Notes on a minibinder for an integrase SAM-like N-terminal domain

The binder covers a largely helical surface of its target, an integrase SAM-like N-terminal domain-containing protein from Gammaproteobacteria. This surface includes neighbouring loops and mixes lysines and arginines with acidic and nonpolar side chains. The binder is a helical protein of 82 residues. All structures and changes in binding described here come from computation, and none has been measured.

Target sequence: MITEKINKKPIIAEMREVMRRMNYAYKTENTYCDWVKRFIKFSGMKDRSELFEDSESKVETFLTDLTVRQNVAASTQNQAFNALVFLYKPKSKNRTTQPKKYQSKS

Starting binder sequence: MSLEELAKKIVETKDDEAYNEFKSKMFDLIASVKDPELKEDARYLLGWVEDKKFFEPEDPEKDWKEVKEVYDEVKEKYEKEQ

Predicted structure:
């Protein structure tokens, strides 16, 4: 019960706040949030905790679908990738914990 | 339909048309206000409405109460800027 309340933090609101504090342009903020919402819907996520379960697999599946099934341009897939990297970016300042392609490490 | 009425409809019914209208009006509002803190608060309000729309709801009345608190703070600042 208490754990469920903690896991219900407003993820998109927090993402917008962080991007604002990091001085991202509003257009970029909206683009990144739109990619995150598409990722959530594509993966069928209903609970915020699912973002942190098998994250690398979910991201890879989503990005592959963009290219293979939706035939999006490379620049469009890169935009989606960057948004998801930002979503999963660790709060730590330790550079060695960040994966080359994804930021889904705990 | 007002921003408040749109936000309430989105939170309670997850209505896609209301969300599209709300987002459009919020984009216009954010572009028109001058106070950087008000722009930030408006972006935060937009994010709250989006969280309630795209993740599983707990309770529509509780969810609206939470969003309403953020909405009222933005509304108060907006009215002062006029």
């Amino acid at each position: 019960m208490i754990t469920e309340k903690i896991n219900k933090k407003p993820i998109i609101a927090e993402m917008r706040e962080v991007m604002r504090r990091m001085n991202y342009a509003y257009k970029t903020e909206n683009t990144y949030c739109d990619w995150v919402k598409r990722f959530i819907k594509f993966s069928g996520m209903k609970d915020r905790s699912e973002l942190f379960e098998d994250s690398e697999s979910k991201v890879e599946t989503f990005l592959t679908d963009l290219t293979v099934r939706q035939n999006v341009a490379a620049s469009t897939q890169n935009q989606a990738f960057n948004a998801l990297v930002f979503l999963y970016k660790p709060k730590s300042k330790n550079r060695t914990t960040q994966p080359k392609k994804y930021q889904s490490k705990s | 339909m007002s921003l408040e009425e749109l936000a309430k409809k989105i939170v309670e019914t997850k209505d896609d048309e209301a969300y599209n209208e709300f987002k459009s009006k919020m984009f216009d509002l954010i572009a028109s206000v001058k106070d950087p803190e008000l722009k930030e608060d408006a972006r935060y309000l937009l994010g709250w409405v989006e969280d309630k729309k795209f993740f599983e709801p707990e309770d529509p009345e509780k969810d609206w109460k939470e969003v309403k608190e953020v909405y009222d703070e933005v509304k108060e600042k907006y009215e002062k800027e006029q």

The starting design is the first running best, and each step applies its changes to the running best of that moment.

Step 1. Predicted binding of the target improves after F27L and P57G. In binder helix 2, F27 lies against target Y26 and N30, whereas the smaller L27 only grazes Y26. In the loop after helix 3, P57 has no lasting contact, but G57 forms a backbone hydrogen bond with target K46. Glycine has the amide hydrogen and flexibility that proline lacks, which may help the loop settle. The pose also shifts: binder F55 and E56 gain contacts with target M45, while binder I30, E40 and L46 loosen from target Y26, R20 and R16, respectively. Both changes are carried forward, with their separate contributions unknown.

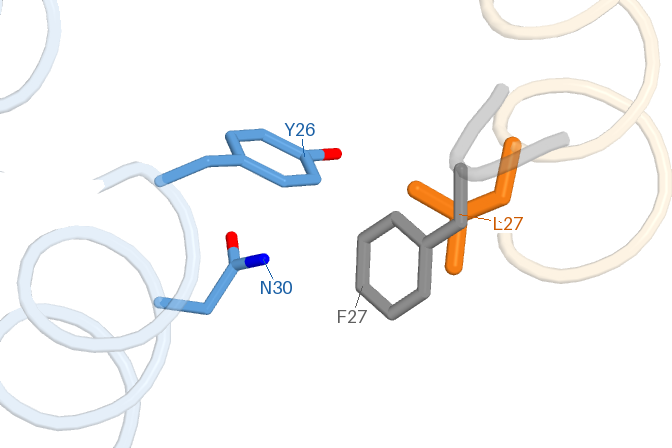
F27L beside target Y26 and N30, with the old side chain in gray, the new one in orange and target residues in blue. Only one of the repeated predictions is pictured each time, with dashes for its possible hydrogen bonds; the text follows the consensus of the predictions, so the two can differ.

Step 2. Carrying E12L and A31Q, the binder forms a predicted interaction that is weaker than that of the running best. Position 12, in helix 1, stays clear of the target as either glutamate or leucine. In helix 2, A31 has no persistent contact and Q31 merely brushes target Y26. These contacts do not explain the loss. Neither change is kept.

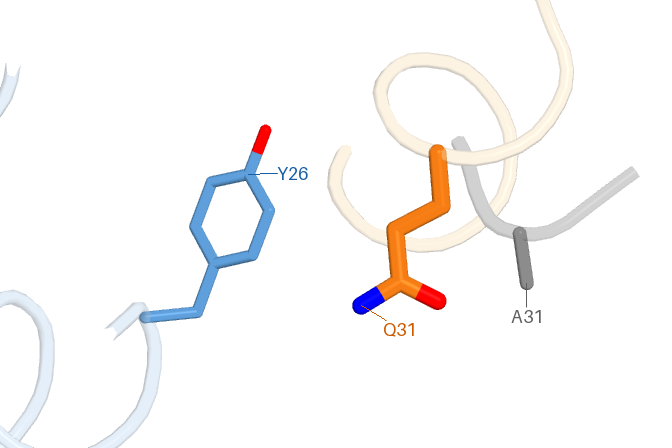
A31Q shown with target Y26.

Step 3. D16I, E40N and E50Y in the binder are expected to lower affinity sharply. The variant has no reliable placement on the target, so only the old contacts can be read. Binder D16 and E40 sit at the fringe, just reaching target K41 and R20. E50, in helix 3, rests against target I12 and K37 and forms salt bridges with R16 and K37. Losing this carboxylate is a plausible cause, although all three changes remove negative charge facing basic residues. The running best stands.

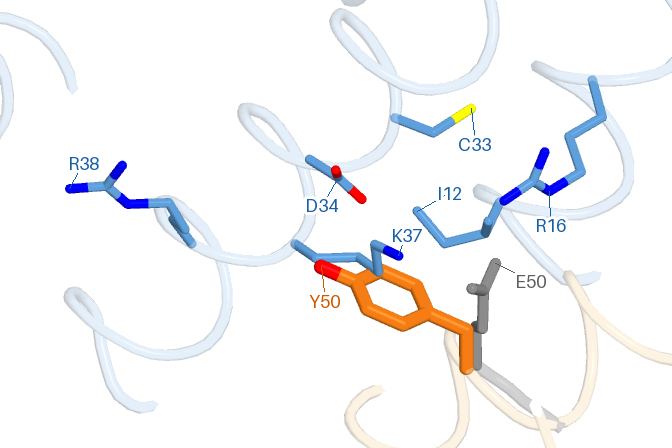
E50Y, with the variant laid onto the earlier pose, among target I12, R16, C33, D34, K37 and R38.

Step 4. For L46K with E66R, the prediction is greatly weakened binding relative to the running best. Binder L46, in helix 3, makes only glancing contact with target R16, and E66, in helix 4, has no sustained contact. No dependable complex emerges for the variant. Both changes add positive charge, which may suit this basic surface poorly, and a lysine in place of L46 could also disturb the binder's own packing. Both are dropped.

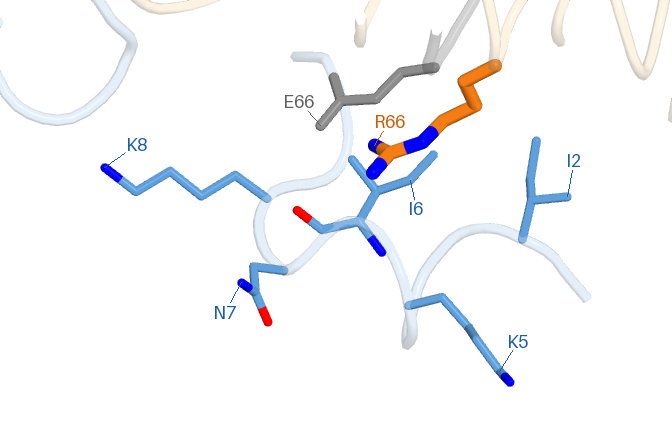
E66R, with the variant overlaid on the earlier pose, near target I2, K5, I6, N7 and K8.

Step 5. Modelled binding deteriorates severely after D16E and W48L. D16E keeps the charge at a position that hardly reaches target K41. W48L removes the broad indole in helix 3 that lies against target P10, and the variant's position on the target becomes uncertain. Aromatic rings pair well with proline, so the tryptophan is the likelier source of the loss, though it is not tested alone. Neither change goes forward.

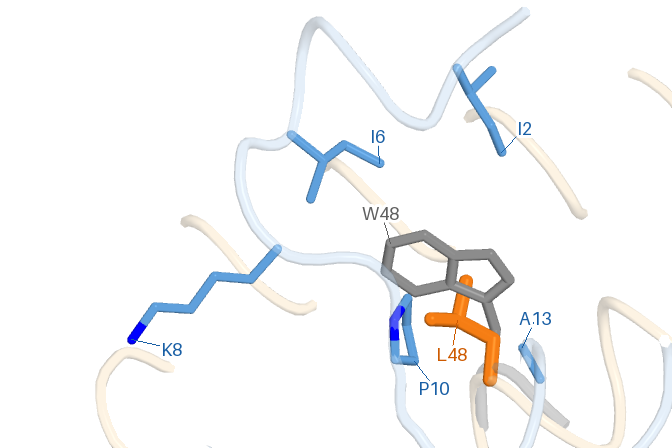
W48L, with the variant superposed on the earlier pose, alongside target I2, I6, K8, P10 and A13.

Step 6. With R43L and E50R, the binder's computed interaction is far weaker than that of the running best. Binder R43, in helix 3, leans on target R20 and Y26 despite sharing the charge of R20. E50R places a positive side chain where glutamate pairs with target R16 and K37. The variant cannot be placed with confidence, but repulsion at position 50 is a reasonable inference, with the share of R43L unknown. The running best is retained.

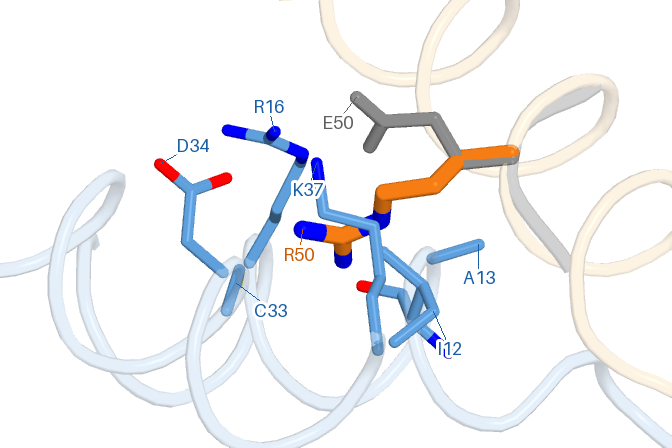
E50R, with the variant laid onto the earlier pose, facing target I12, A13, R16, C33, D34 and K37.

Step 7. D51E, E56K and G57M are expected to raise affinity for the target. In helix 3, D51 touches target P10 and I12 and hydrogen bonds to the backbone of I11 and I12. The longer E51 keeps the P10 contact and the I11 bond. In the binder loop, K56 inherits the contacts of E56 with target G44, M45 and K46, including the backbone bond to M45, and M57 keeps the backbone bond to K46. Main-chain pairing may explain why this loop accepts such different side chains. Elsewhere, binder E50 leaves target I12, while binder E37, D41 and Y44 gain contacts with target M1, I2 and T3, respectively. These additions may contribute, as the changed residues gain no partners. All three changes enter the running best.

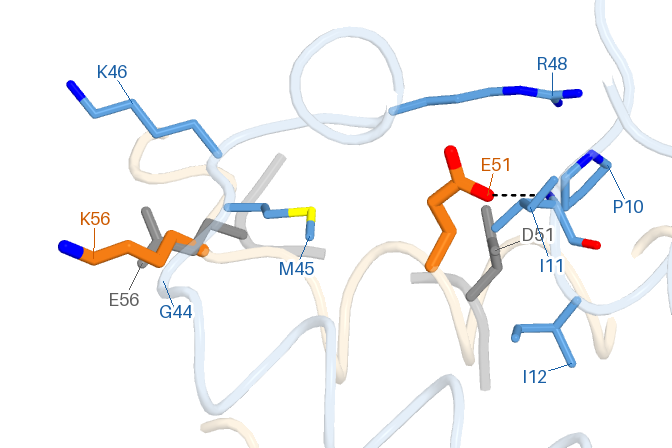
E56K and D51E with target P10, I11, I12, G44, M45, K46 and R48.

Step 8. For K23E with E50D, predicted binding is improved relative to the running best. In helix 2, K23 sits near the like charges of target R16 and K37. E23 instead forms a salt bridge with K37, though it lies near the acidic target D34. The shorter D50 gives up the salt bridges of E50 with target R16 and K37, stays against K37 and regains I12. Binder E37 loses target M1. Turning repulsion into attraction at position 23 is a likely benefit, but it is not isolated. Both changes are carried forward.

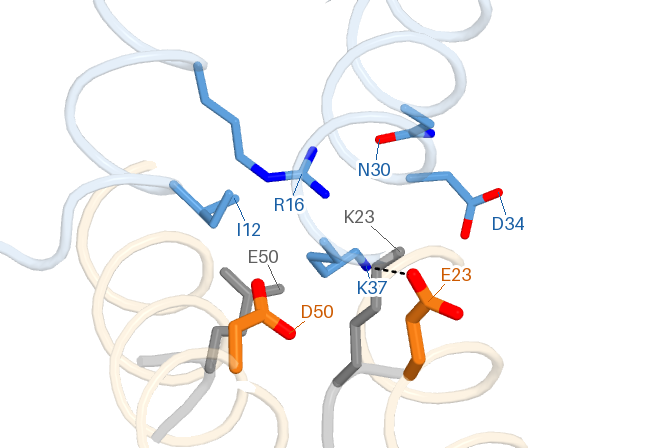
K23E and E50D with target I12, R16, N30, D34 and K37.

Step 9. Computed binding deteriorates greatly after W48L and E51D. Where W48 rests on target P10, L48 scarcely reaches it. D51 preserves the contacts of E51 with target P10 and I11 and adds a salt bridge with target R48. Farther along, binder K56 loses target G44, and M57 loses its backbone bond to K46. Since aspartate occupies position 51 in earlier running bests and W48L also features in step 5, suspicion falls mainly on the missing tryptophan. Neither change is kept.

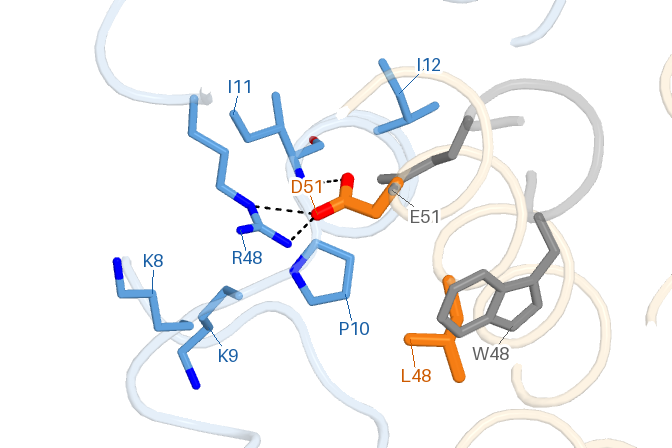
E51D and W48L with target K8, K9, P10, I11, I12 and R48.

Step 10. Carrying D16N, E23R and I30K, the binder forms a predicted interaction much weaker than that of the running best. All three lie in helix 2. N16 loses the faint contact of D16 with target K41. R23 exchanges the salt bridge to target K37 for a position near the positive R16 and K37. K30 no longer touches target Y26 as I30 does. Charge repulsion and lost nonpolar contact could both matter, and the changes are set aside.

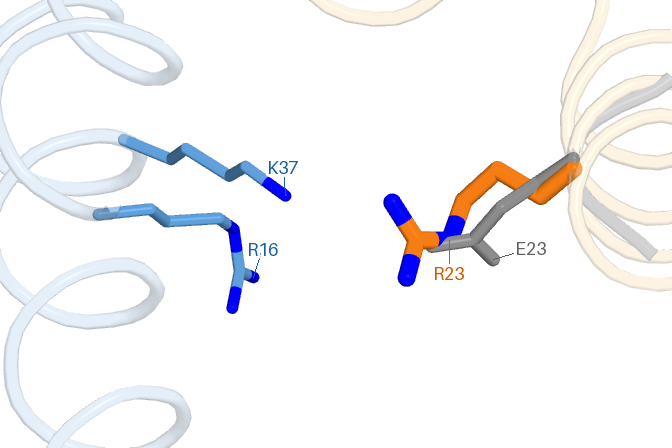
E23R, with the old binder laid onto the new pose, near target R16 and K37.

Step 11. E23S, A31E and D50A are expected to lower affinity substantially. Binder E23 forms a salt bridge with target K37, D50 lies against K37 and I12, and A31 skims target Y26. The variant yields no trustworthy pose. Removing both acids around K37 probably costs charge complementarity, and the new glutamate at position 31 does not make up for it and may add to the loss. The running best stays.

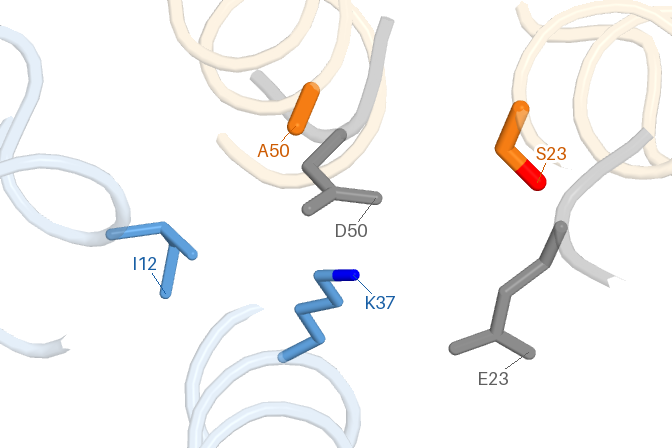
E23S and D50A with target I12 and K37.

Step 12. For R43Y with M57D, predicted binding is essentially unchanged relative to the running best. Binder R43 lies against target R16 and R20, close to their like charges, and forms a salt bridge with target E29. Y43 keeps the contact with both arginines, shedding the repulsion along with the salt bridge. D57 lacks the backbone bond that M57 makes with target K46. Gains and losses may cancel, or each may be small. Neither change is adopted.

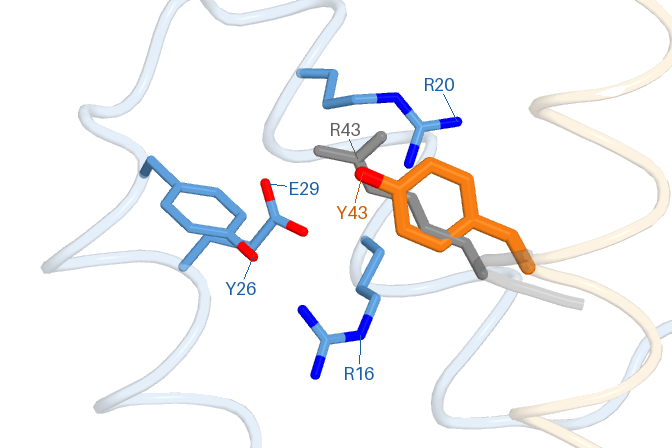
R43Y among target R16, R20, Y26 and E29.

Step 13. Modelled binding deteriorates steeply after L27V and D50Y. V27 retains the backbone hydrogen bond of L27 to target Y26 and its contact with N30, and both V27 and binder A31 now lie against Y26. Y50 reaches target I40 in addition to I12 and K37. However, binder Y19 loses its hydrogen bond to target K37, and binder K53 and F54 part from target K41. A bulky, neutral ring at position 50 may unsettle this region, which would also fit step 3. Both changes are discarded.

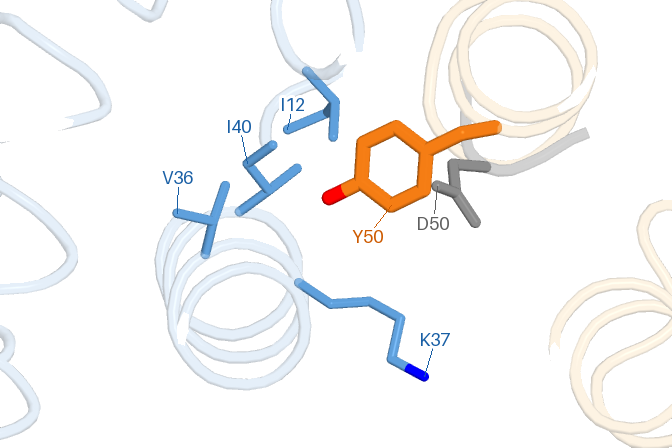
D50Y with target I12, V36, K37 and I40.

Step 14. With R43D and F54Y, the binder's computed interaction is weaker than that of the running best. D43 forms a salt bridge with target R20, but gives up the bridge to E29 and the close side-chain contact with R16 and R20. Y54, in helix 3, touches target K37 and K41 just as F54 does. Given that tyrosine appears tolerated at position 43, bulk may count for more there than charge, although a cost from the hydroxyl of Y54 cannot be excluded. The running best holds.

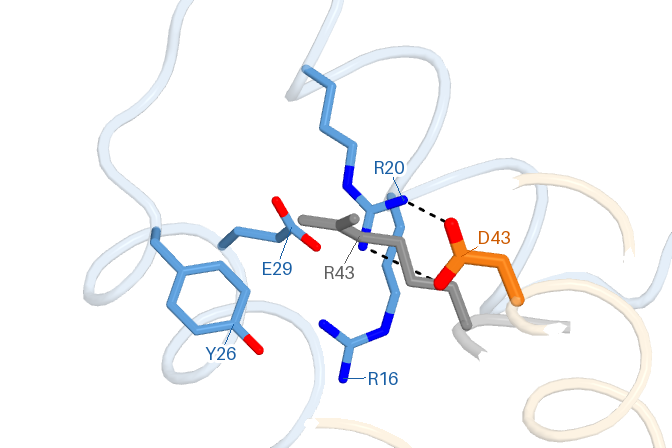
R43D among target R16, R20, Y26 and E29.

Step 15. E51D and F55K are expected to lower affinity drastically. Binder E51 contacts target P10 and the backbone of I11. F55, in the binder loop, nestles among target I40, M45, K46, D47 and R48. The variant has no well-defined binding position. Aspartate has served at position 51 before, so the likelier problem is replacing a nonpolar ring with a charge in a partly hydrophobic site bordered by basic residues. Neither change is kept.

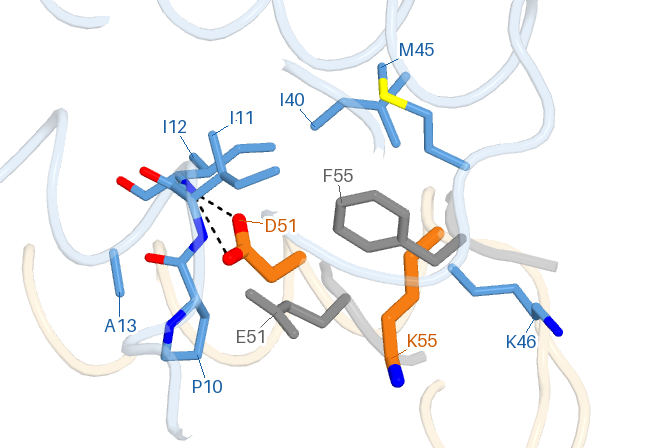
F55K and E51D with target P10, I11, I12, A13, I40, M45 and K46.

Step 16. For E51K with F55M, the prediction is severely weakened binding relative to the running best, and the complex is too uncertain to show new contacts. Lysine at position 51 cannot accept a hydrogen bond from the backbone of target I11 as a carboxylate can. Methionine keeps position 55 nonpolar but lacks the flat ring that fits beside target I40 and M45. Either loss could be responsible, and both changes are dropped.

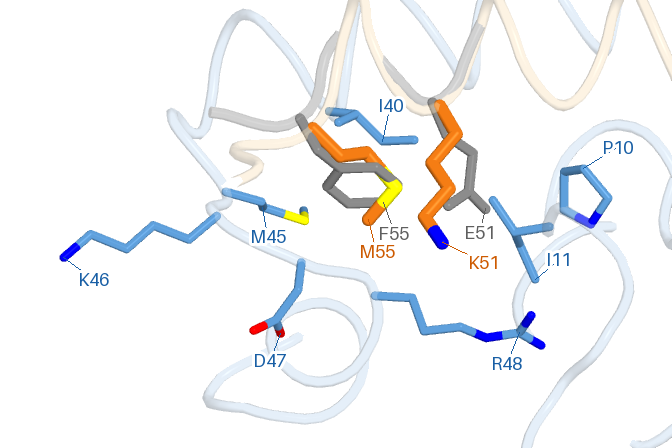
F55M and E51K, with the variant overlaid on the earlier pose, among target P10, I11, I40, M45, K46, D47 and R48.

Step 17. Predicted binding deteriorates heavily after Y44I, E51D and F54Q. In helix 3, Y44 lies along target K9, E51 engages target P10 and I11, and F54 lies along target K37 and K41. No credible pose is found for the variant. Aromatic faces suit the long carbon chains of lysines, so losing the two rings may matter. E51D has now accompanied large losses repeatedly, always with other changes, and may also contribute in this background. The running best remains.

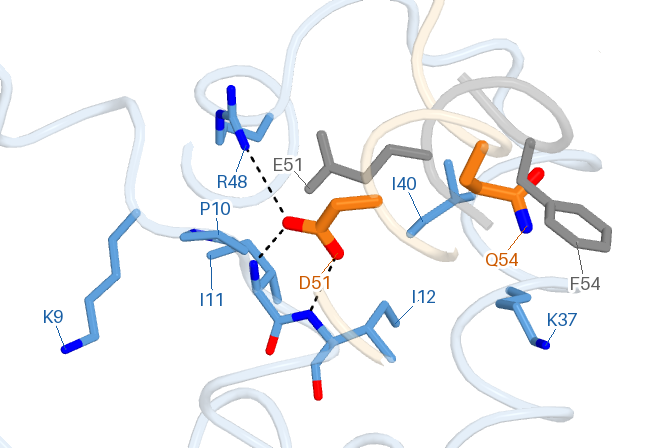
E51D and F54Q with target K9, P10, I11, I12, K37, I40 and R48.

The best design overall is the one from step 8, which carries K23E, F27L, E50D, D51E, E56K and P57M relative to the start. It is predicted to bind far better than the starting design, and its modelled interface is well defined.

Final binder sequence: MSLEELAKKIVETKDDEAYNEFESKMLDLIASVKDPELKEDARYLLGWVDEKKFFKMEDPEKDWKEVKEVYDEVKEKYEKEQ

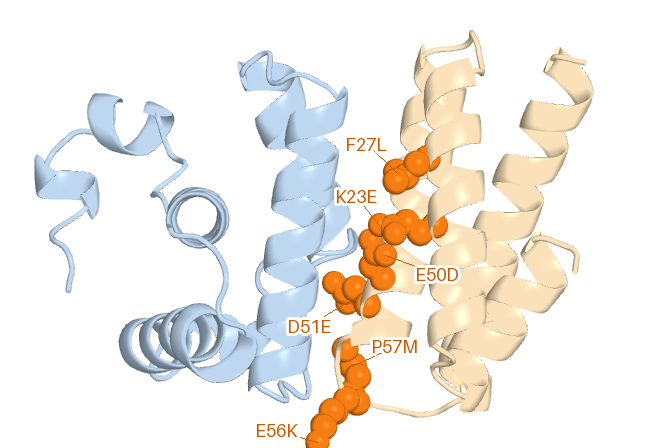
The whole final complex, with the target in pale blue, the binder in pale orange and side chains that differ from the start as orange spheres.

The predictions favor an interface carried by binder helix 3 and the following loop, supported by helix 2. Because changes always come in groups, the preferences at single positions are inferences. Aromatic residues appear to suit binder position 48 against target P10, position 55 beside target I40 and M45, and perhaps positions 44 and 54 along target lysines. Acids are favored at binder positions 23 and 50 around target K37, and at position 51 against the backbone of target I11.

Binder Y19 supplies a hydrogen bond to target K37, and the nonpolar L27 and I30 meet target N30 and Y26. Position 43 seems to want a large side chain, arginine or tyrosine, against target R16 and R20. Positions 56 and 57 pair through their backbones with target M45 and K46 and accept varied side chains. The predictions argue against positive charge at binder positions 23, 50 and 51, against tyrosine or alanine at 50, and against giving up the rings at 48 and 55.